The surface this nanobody covers, on a histidine kinase from Actinomycetes, combines one face of a helix with a neighbouring loop and strands. Charged side chains border a patch of alanine, isoleucine and leucine. All structures and binding outcomes here are computed, not measured.

Target sequence: MQSERIDRVIAAVSAVDGVIGLHSAPGVPTTYLPGRIVGGVRLNDSGGKVHVVLELRSALLETAERVRQAASVAAGVPVDVVVGDVAAPESLSSPTPRSEQ

Starting nanobody: QVQLQESGGGLVQPGGSLRLSCAASGFTSDNALMSWVRQAPGEGREWVSSIASYNGNTYYADSVKGRFTIARDNVKNTLYLLMDSLKSDDTAVYYCARIDLNSPRPRYKYWGQGTQVTVSS

Predicted complex (target, then binder):
């Protein structure tokens, strides 16, 4: 199912260390699903494309390759990756956030 | 306000079983991917499994397919990961995380604190 493949790719790609998220900008590959428009990912029967925002770090090419592998495995077809933007690391809710107490 | 709390981790022998739980509260949308993501010491994060709240579809990484089961209890607002046939490679901190599918940029914005699973003889 197209929605299943899209959701699996989103889940897998978003979990890669150094990925902030999918790139939502004009011109990115877009998937149209019932009740949803998903920017930054498009899949067909023989391949796909994913645009991501990565954290700025010295291993950007390594991170992009890990994204490509995760997306391709999740999609079941080869997926090309575009690094659409790079941003400074952020203190978003991380696996073990410490807050003042 | 928004919270995810994992529990159920522990020490288990190879071939053993565990059930992880994740209590979710404070969320205002049911259009989400609820996920388990794990991280072994000194390694990157690895996606394990997800369930789509809008239709109940489940997804698994190849490394756990057939051994792990993700489930959601809508009455208790609790996400489960039933882990069978555990191997040493499954040793990691397991996190519950959520992607809001209504977001223009879907990502794991909220994470639990993690629960340790150790598979050792």
């Amino acid at each position: 199912m197209q929605s299943e493949r899209i959701d699996r790719v989103i889940a897998a790609v978003s979990a890669v260390d150094g990925v902030i998220g999918l790139h939502s900008a004009p011109g990115v590959p877009t998937t149209y699903l019932p009740g949803r428009i998903v920017g930054g990912v498009r899949l067909n029967d023989s391949g796909g494309k994913v645009h991501v925002v990565l954290e700025l770090r010295s291993a950007l090419l390594e991170t992009a390759e890990r994204v490509r592998q995760a997306a391709s495995v999740a999609a079941g077809v080869p997926v090309d990756v575009v690094v659409g933007d790079v941003a400074a690391p952020e203190s978003l809710s991380s696996p073990t956030p410490r807050s003042e107490q | 306000q928004v919270q995810l709390q994992e529990s159920g981790g522990g020490l288990v022998q190879p071939g053993g079983s565990l059930r992880l739980s994740c209590a979710a509260s404070g969320f205002t949308s049911d259009n989400a991917l609820m996920s388990w993501v794990r991280q072994a010491p000194g390694e990157g994060r690895e996606w394990v499994s997800s369930i789509a709240s809008y239709n109940g579809n489940t997804y698994y990484a190849d490394s756990v397919k057939g051994r792990f089961t993700i489930a959601r209890d809508n009455v208790k607002n609790t996400l489960y990961l039933l882990m069978d046939s555990l191997k040493s490679d499954d040793t990691a901190v397991y996190y519950c995380a959520r992607i809001d599918l209504n977001s223009p940029r879907p990502r794991y914005k909220y994470w639990g604190q993690g629960t340790q699973v150790t598979v050792s003889s």

Numbering runs sequentially along each chain, without an antibody scheme. Residues are the binder's unless marked as the target's. Each mutant is made from and compared with the template, the best design so far.

What happens with Y to V at position 108, in CDR3?

Result: Predicted binding is reduced. Y108 lies against target A11, S14 and A15 and hydrogen-bonds to the backbone of target A11. Valine, shorter and lacking a hydroxyl, reaches only target S14, which probably explains the loss.

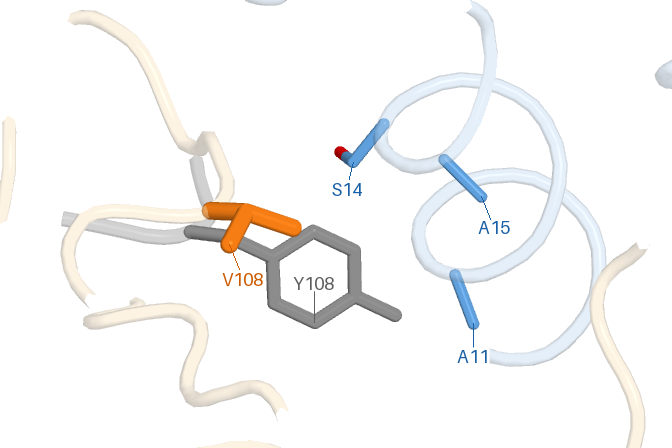
Y to V at position 108 beside target A11, S14 and A15, with the old side chain gray, the new orange and target residues blue. Throughout, dashed lines are the polar contacts of just the one model drawn; some don't hold up in repeat predictions, and the text doesn't count them.

What follows from S to W at position 50 in CDR2, with P to N at 104 and R to L at 105 in CDR3?

Result: Predicted binding is much weaker. In the template, S50 grazes target A11, the P104 backbone hydrogen-bonds to target S24, and R105 rests on target G21 and L22. The mutant cannot be placed reliably, so crowding by tryptophan is only a guess.

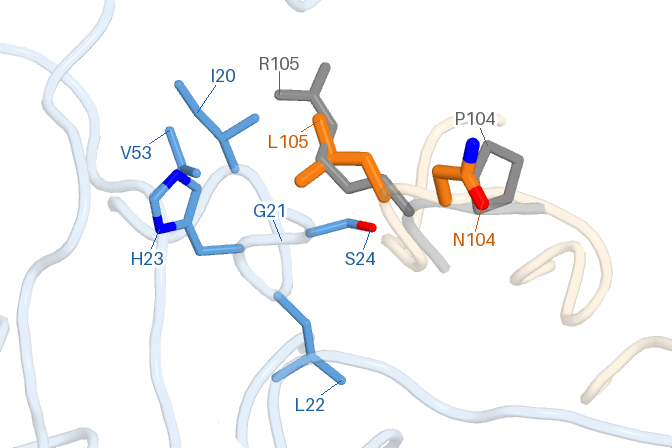
Mutations at 104 (P to N) and 105 (R to L) near target G21, L22 and S24.

How about L to W at position 33 in CDR1, Y to H at 54 in CDR2, and R to Q at 107 in CDR3?

Result: This combination is expected to hurt. W33 loses leucine's contact with target I10, H54 loses tyrosine's hydrogen bonds to target D7 and R36, and Q107 only brushes target I20. The binder shifts, breaking the salt bridge between framework R45 and target D17.

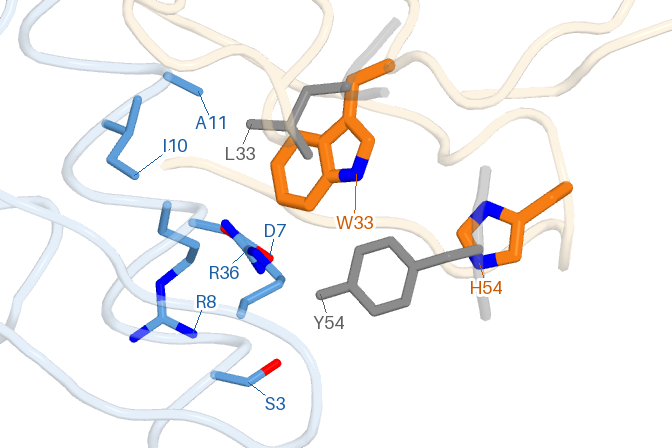
L to W at 33 and Y to H at 54, near target D7, I10 and R36.

What do Y to H at position 59 in CDR2 and K to R at 109 in CDR3 do?

Result: Predicted binding is improved, and this mutant becomes the template. H59 stays against target E4 and R8 but gives up the hydrogen bond to target D7, while R109 makes no lasting contact. These contacts do not explain the gain.

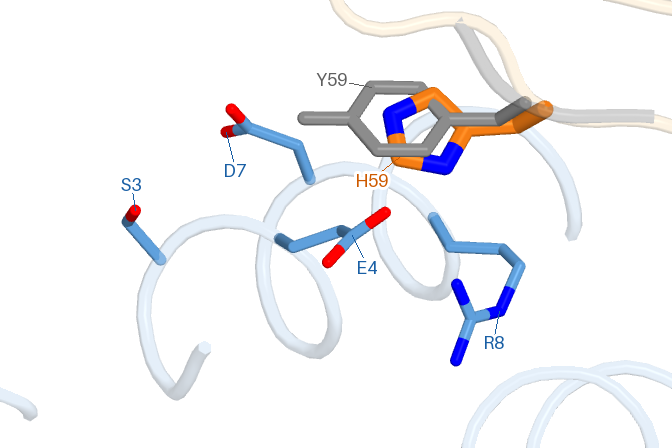
Y to H at position 59 beside target E4, D7 and R8.

What about H to R at position 59 with R to F at 107?

Result: The pair is predicted to weaken binding greatly. H59 touches target E4 and R8, and R107 skims target S14, I20 and G21, but the mutant has no dependable bound structure. Arginine at 59 might repel target R8, though neither mutation is tested alone.

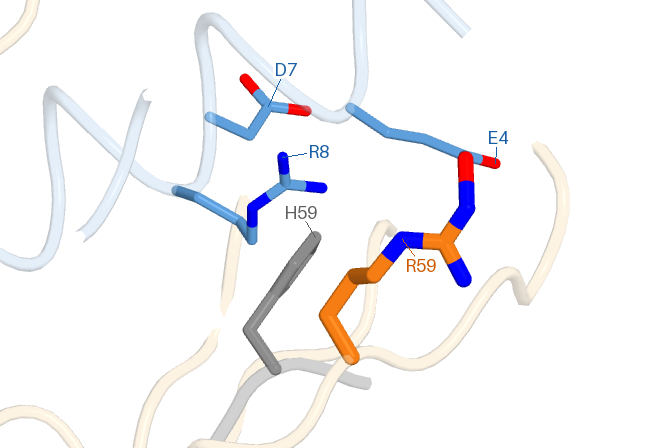
H to R at position 59 near target E4, D7 and R8.

How does the binder fare with S to V at position 50, R to I at 105 and Y to F at 108?

Result: Predicted binding is sharply reduced, with no trustworthy placement. S50 and R105 touch the target only lightly in the template. Phenylalanine cannot make the hydrogen bond from Y108 to target A11, one plausible contributor.

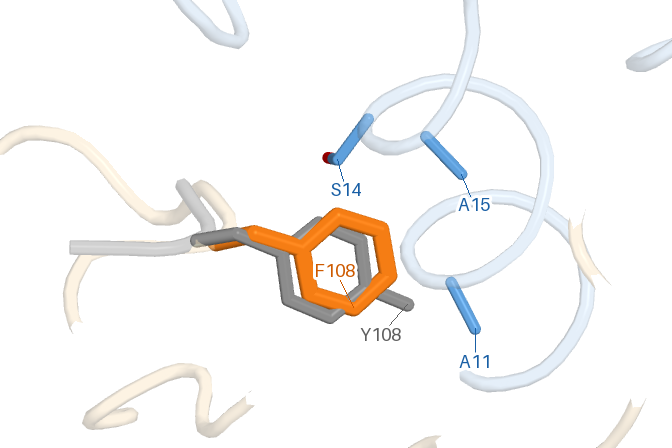
Y to F at position 108, overlaid on the template's pose beside target A11, S14 and A15.

What comes of H to W at position 59, P to L at 106 in CDR3, and R to K at 109?

Result: Predicted binding is stronger, and all three mutations enter the template. W59 spans target E4, D7 and R8. L106 keeps proline's contact with target L22, adds target I10, and forms a backbone-to-backbone hydrogen bond with target L22. Unlike proline, leucine has a backbone NH to donate, which may suit this strand. K109 has no steady partner.

Elsewhere, R45 gains a hydrogen bond to the target V19 backbone, while W47 and Y54 lose some contacts. The gain cannot be assigned to one mutation.

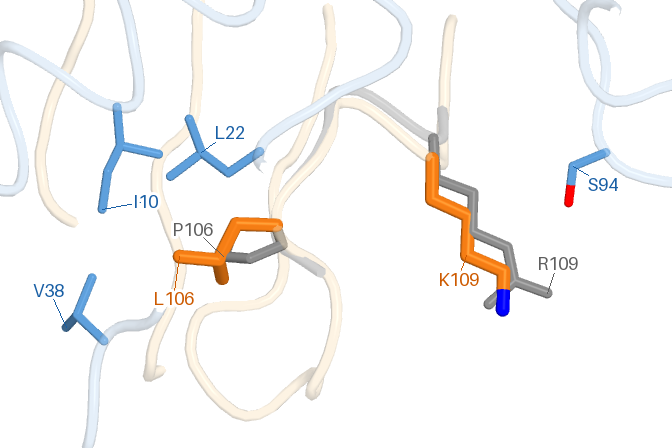
P to L at 106 and R to K at 109, with target I10, L22, V38 and S94.

What does S to Y at position 50 do alone?

Result: It is expected to hurt badly. Where serine grazes target A11, tyrosine presses on target D7, R8 and A11. The binder shifts, and R45 loses its hydrogen bonds to the backbone of target V16 and V19. The ring seems too bulky for this space, despite its added contacts.

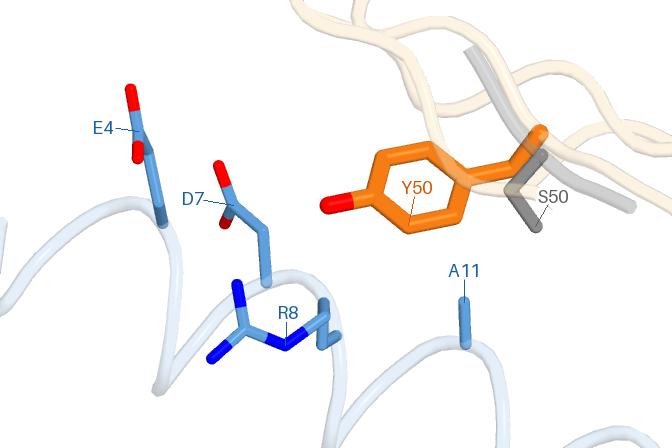
S to Y at position 50 beside target D7, R8 and A11.

What if S to L at position 53 in CDR2 accompanies W to Y at 59 and L to P at 106?

Result: Predicted binding is weaker. Neither residue at 53 holds a contact, and Y59 touches the same residues as tryptophan. P106 loses target I10 and the backbone bond to target L22, making it the likeliest cause.

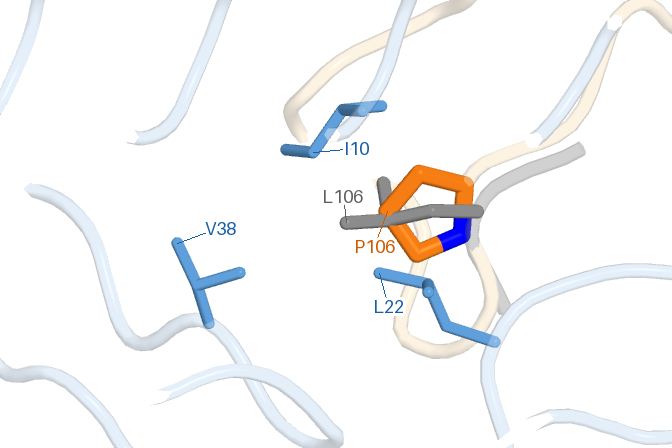
L to P at position 106 near target I10, L22 and V38.

How do N to D at position 31 in CDR1, W to Y at 59 and Y to F at 108 combine?

Result: They are predicted to weaken binding substantially. D31 loses a faint contact with target R36, while Y59 adds a hydrogen bond to target D7. F108 preserves the ring's packing but not the bond to target A11, again suggesting that the hydroxyl matters, although R45 also loses contacts.

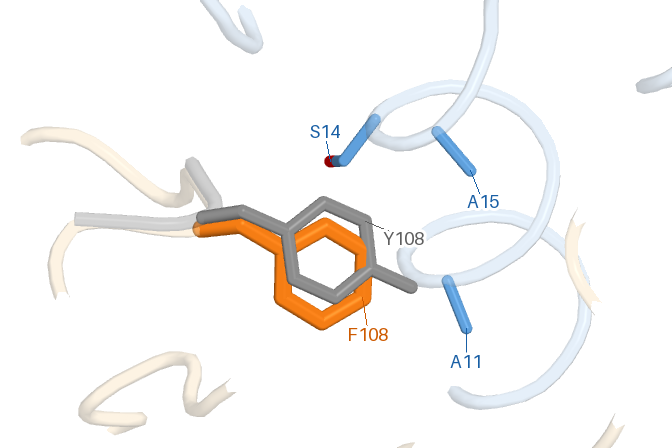
Y to F at position 108 against target A11, S14 and A15.

What is the effect of S to G at position 50, Y to L at 54 and L to D at 106?

Result: Predicted binding is greatly reduced. The binder sits differently, L54 leaves target D7, and neither G50 nor D106 keeps a stable contact. Charged aspartate is probably a poor partner for nonpolar target I10 and L22.

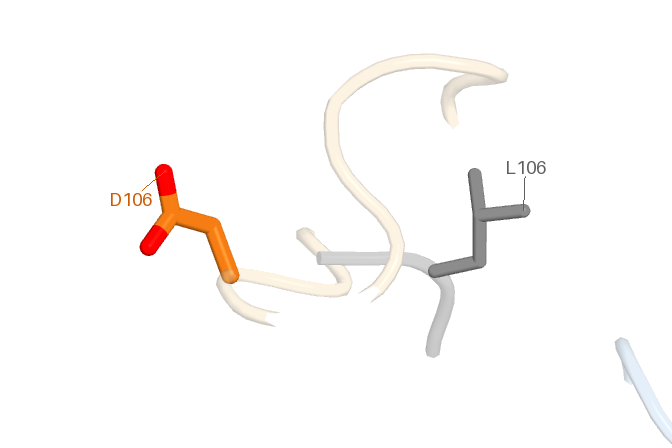
L to D at position 106, with the old binder overlaid on the new pose.

What about L to I at position 106 with R to I at 107?

Result: These mutations are expected to hurt. I106 still touches target I10 and L22 but lacks the backbone hydrogen bond, perhaps because it branches nearer the main chain. I107 forfeits the salt bridge that R107 makes with target E90 in this template. Either loss could matter.

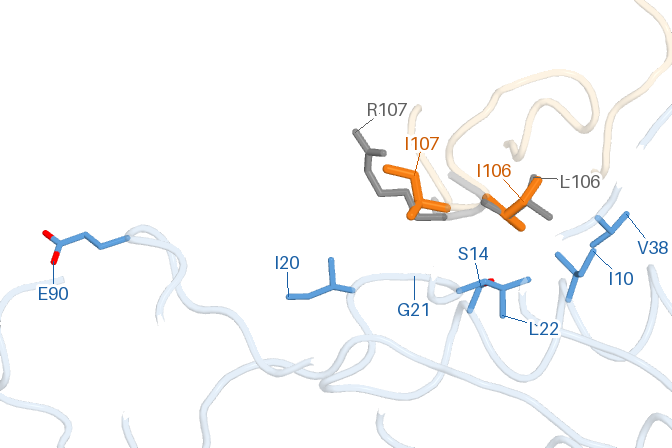
L to I at 106 and R to I at 107, with target I10, L22 and E90.

What follows from Y to K at position 54, R to K at 107 and Y to H at 108?

Result: Predicted binding is far weaker. The original residues bond to target D7, E90 and A11, respectively. No reliable complex emerges for the mutant, so contacts cannot apportion the loss.

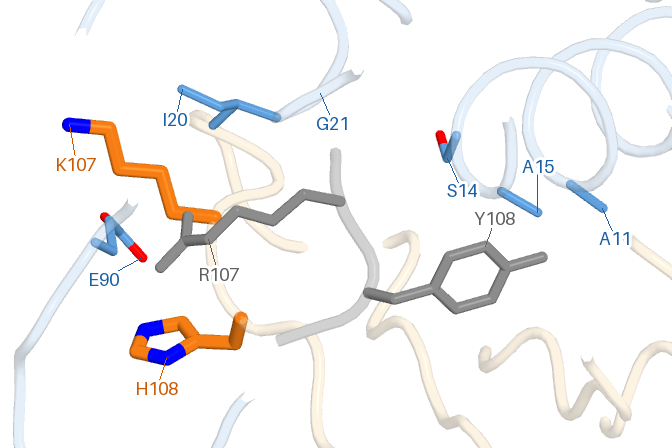
R to K at 107 and Y to H at 108, overlaid on the template's pose near target A11, S14 and E90.

What does S to L at position 53 do by itself?

Result: It is predicted to strengthen binding and joins the template. Neither serine nor leucine contacts the target consistently, so the reason is unclear. Its earlier companions, Y59 and P106, therefore probably account for that mutant's decline.

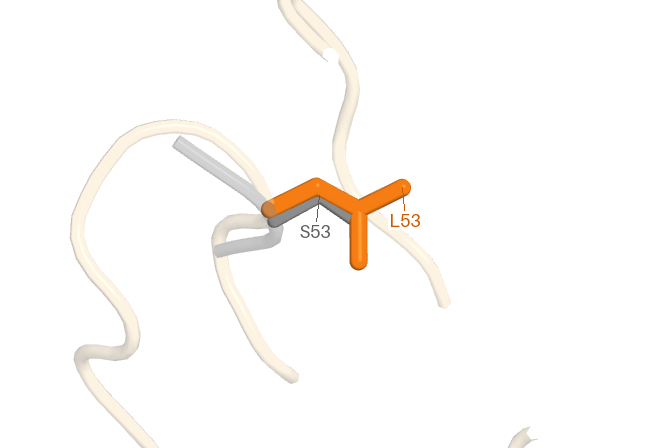
S to L at position 53, with no target residue close enough to draw.

How does CDR3 respond to L to P at position 106, R to N at 107 and Y to I at 108?

Result: Predicted binding is markedly reduced. P106 loses target L22, I108 retains only target S14, and P104 loses its bond to target S24. A new hydrogen bond from N107 to the target I20 backbone apparently cannot compensate.

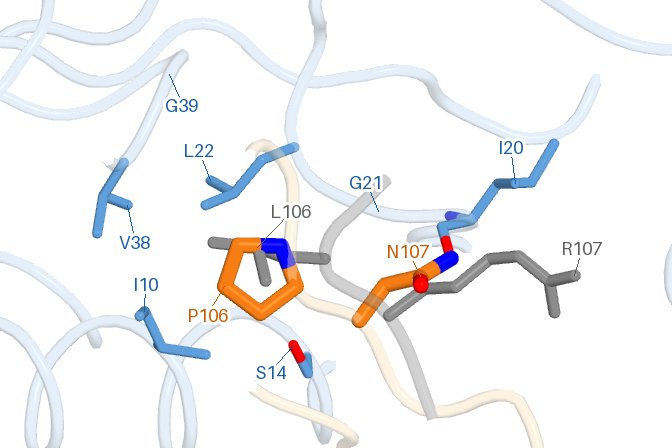
L to P at 106 and R to N at 107, near target I10, I20 and L22.

What happens in CDR3 with R to K at position 105, K to S at 109 and Y to Q at 110?

Result: Predicted binding is essentially unchanged, and the template stays. R105 only brushes target S24, and neither K109, Y110 nor any replacement makes steady contact, which may explain the tolerance.

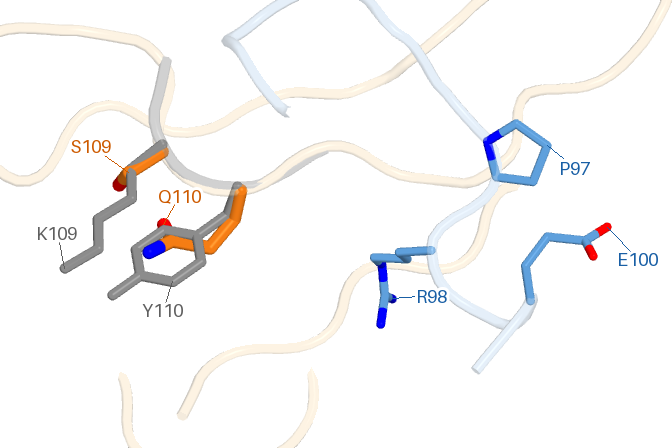
K to S at 109 and Y to Q at 110, with target P97, R98 and E100.

The best design carries S to L at position 53, Y to W at 59 and P to L at 106. Its interface is confidently modelled, and its predicted binding is much stronger than the starting nanobody's.

Final sequence: QVQLQESGGGLVQPGGSLRLSCAASGFTSDNALMSWVRQAPGEGREWVSSIALYNGNTWYADSVKGRFTIARDNVKNTLYLLMDSLKSDDTAVYYCARIDLNSPRLRYKYWGQGTQVTVSS

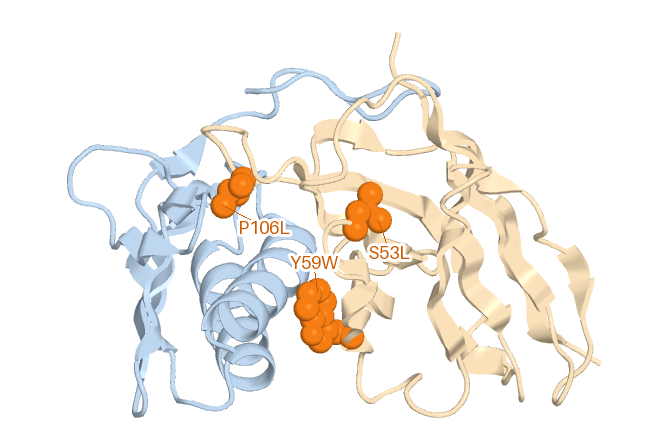
The final complex, target pale blue and binder pale orange, with the changed side chains as orange spheres.

Against this target, the predictions favor tyrosine at 108, covering target A11, S14 and A15 while bonding to the helix backbone, and leucine at 106, pairing nonpolar contact at target I10 and L22 with a backbone hydrogen bond. They also favor aromatic residues by the helix's charged end, with W59 across target E4, D7 and R8 and Y54 bonded to target D7. Framework R45 holds the target's loop, and L53 is expected to help without direct contact.

The predictions argue for keeping serine at 50, avoiding bulk there, avoiding proline or aspartate at 106, and leaving Y108 intact. Only positions 50, 53 and 108 are tested singly, so the other preferences are less certain.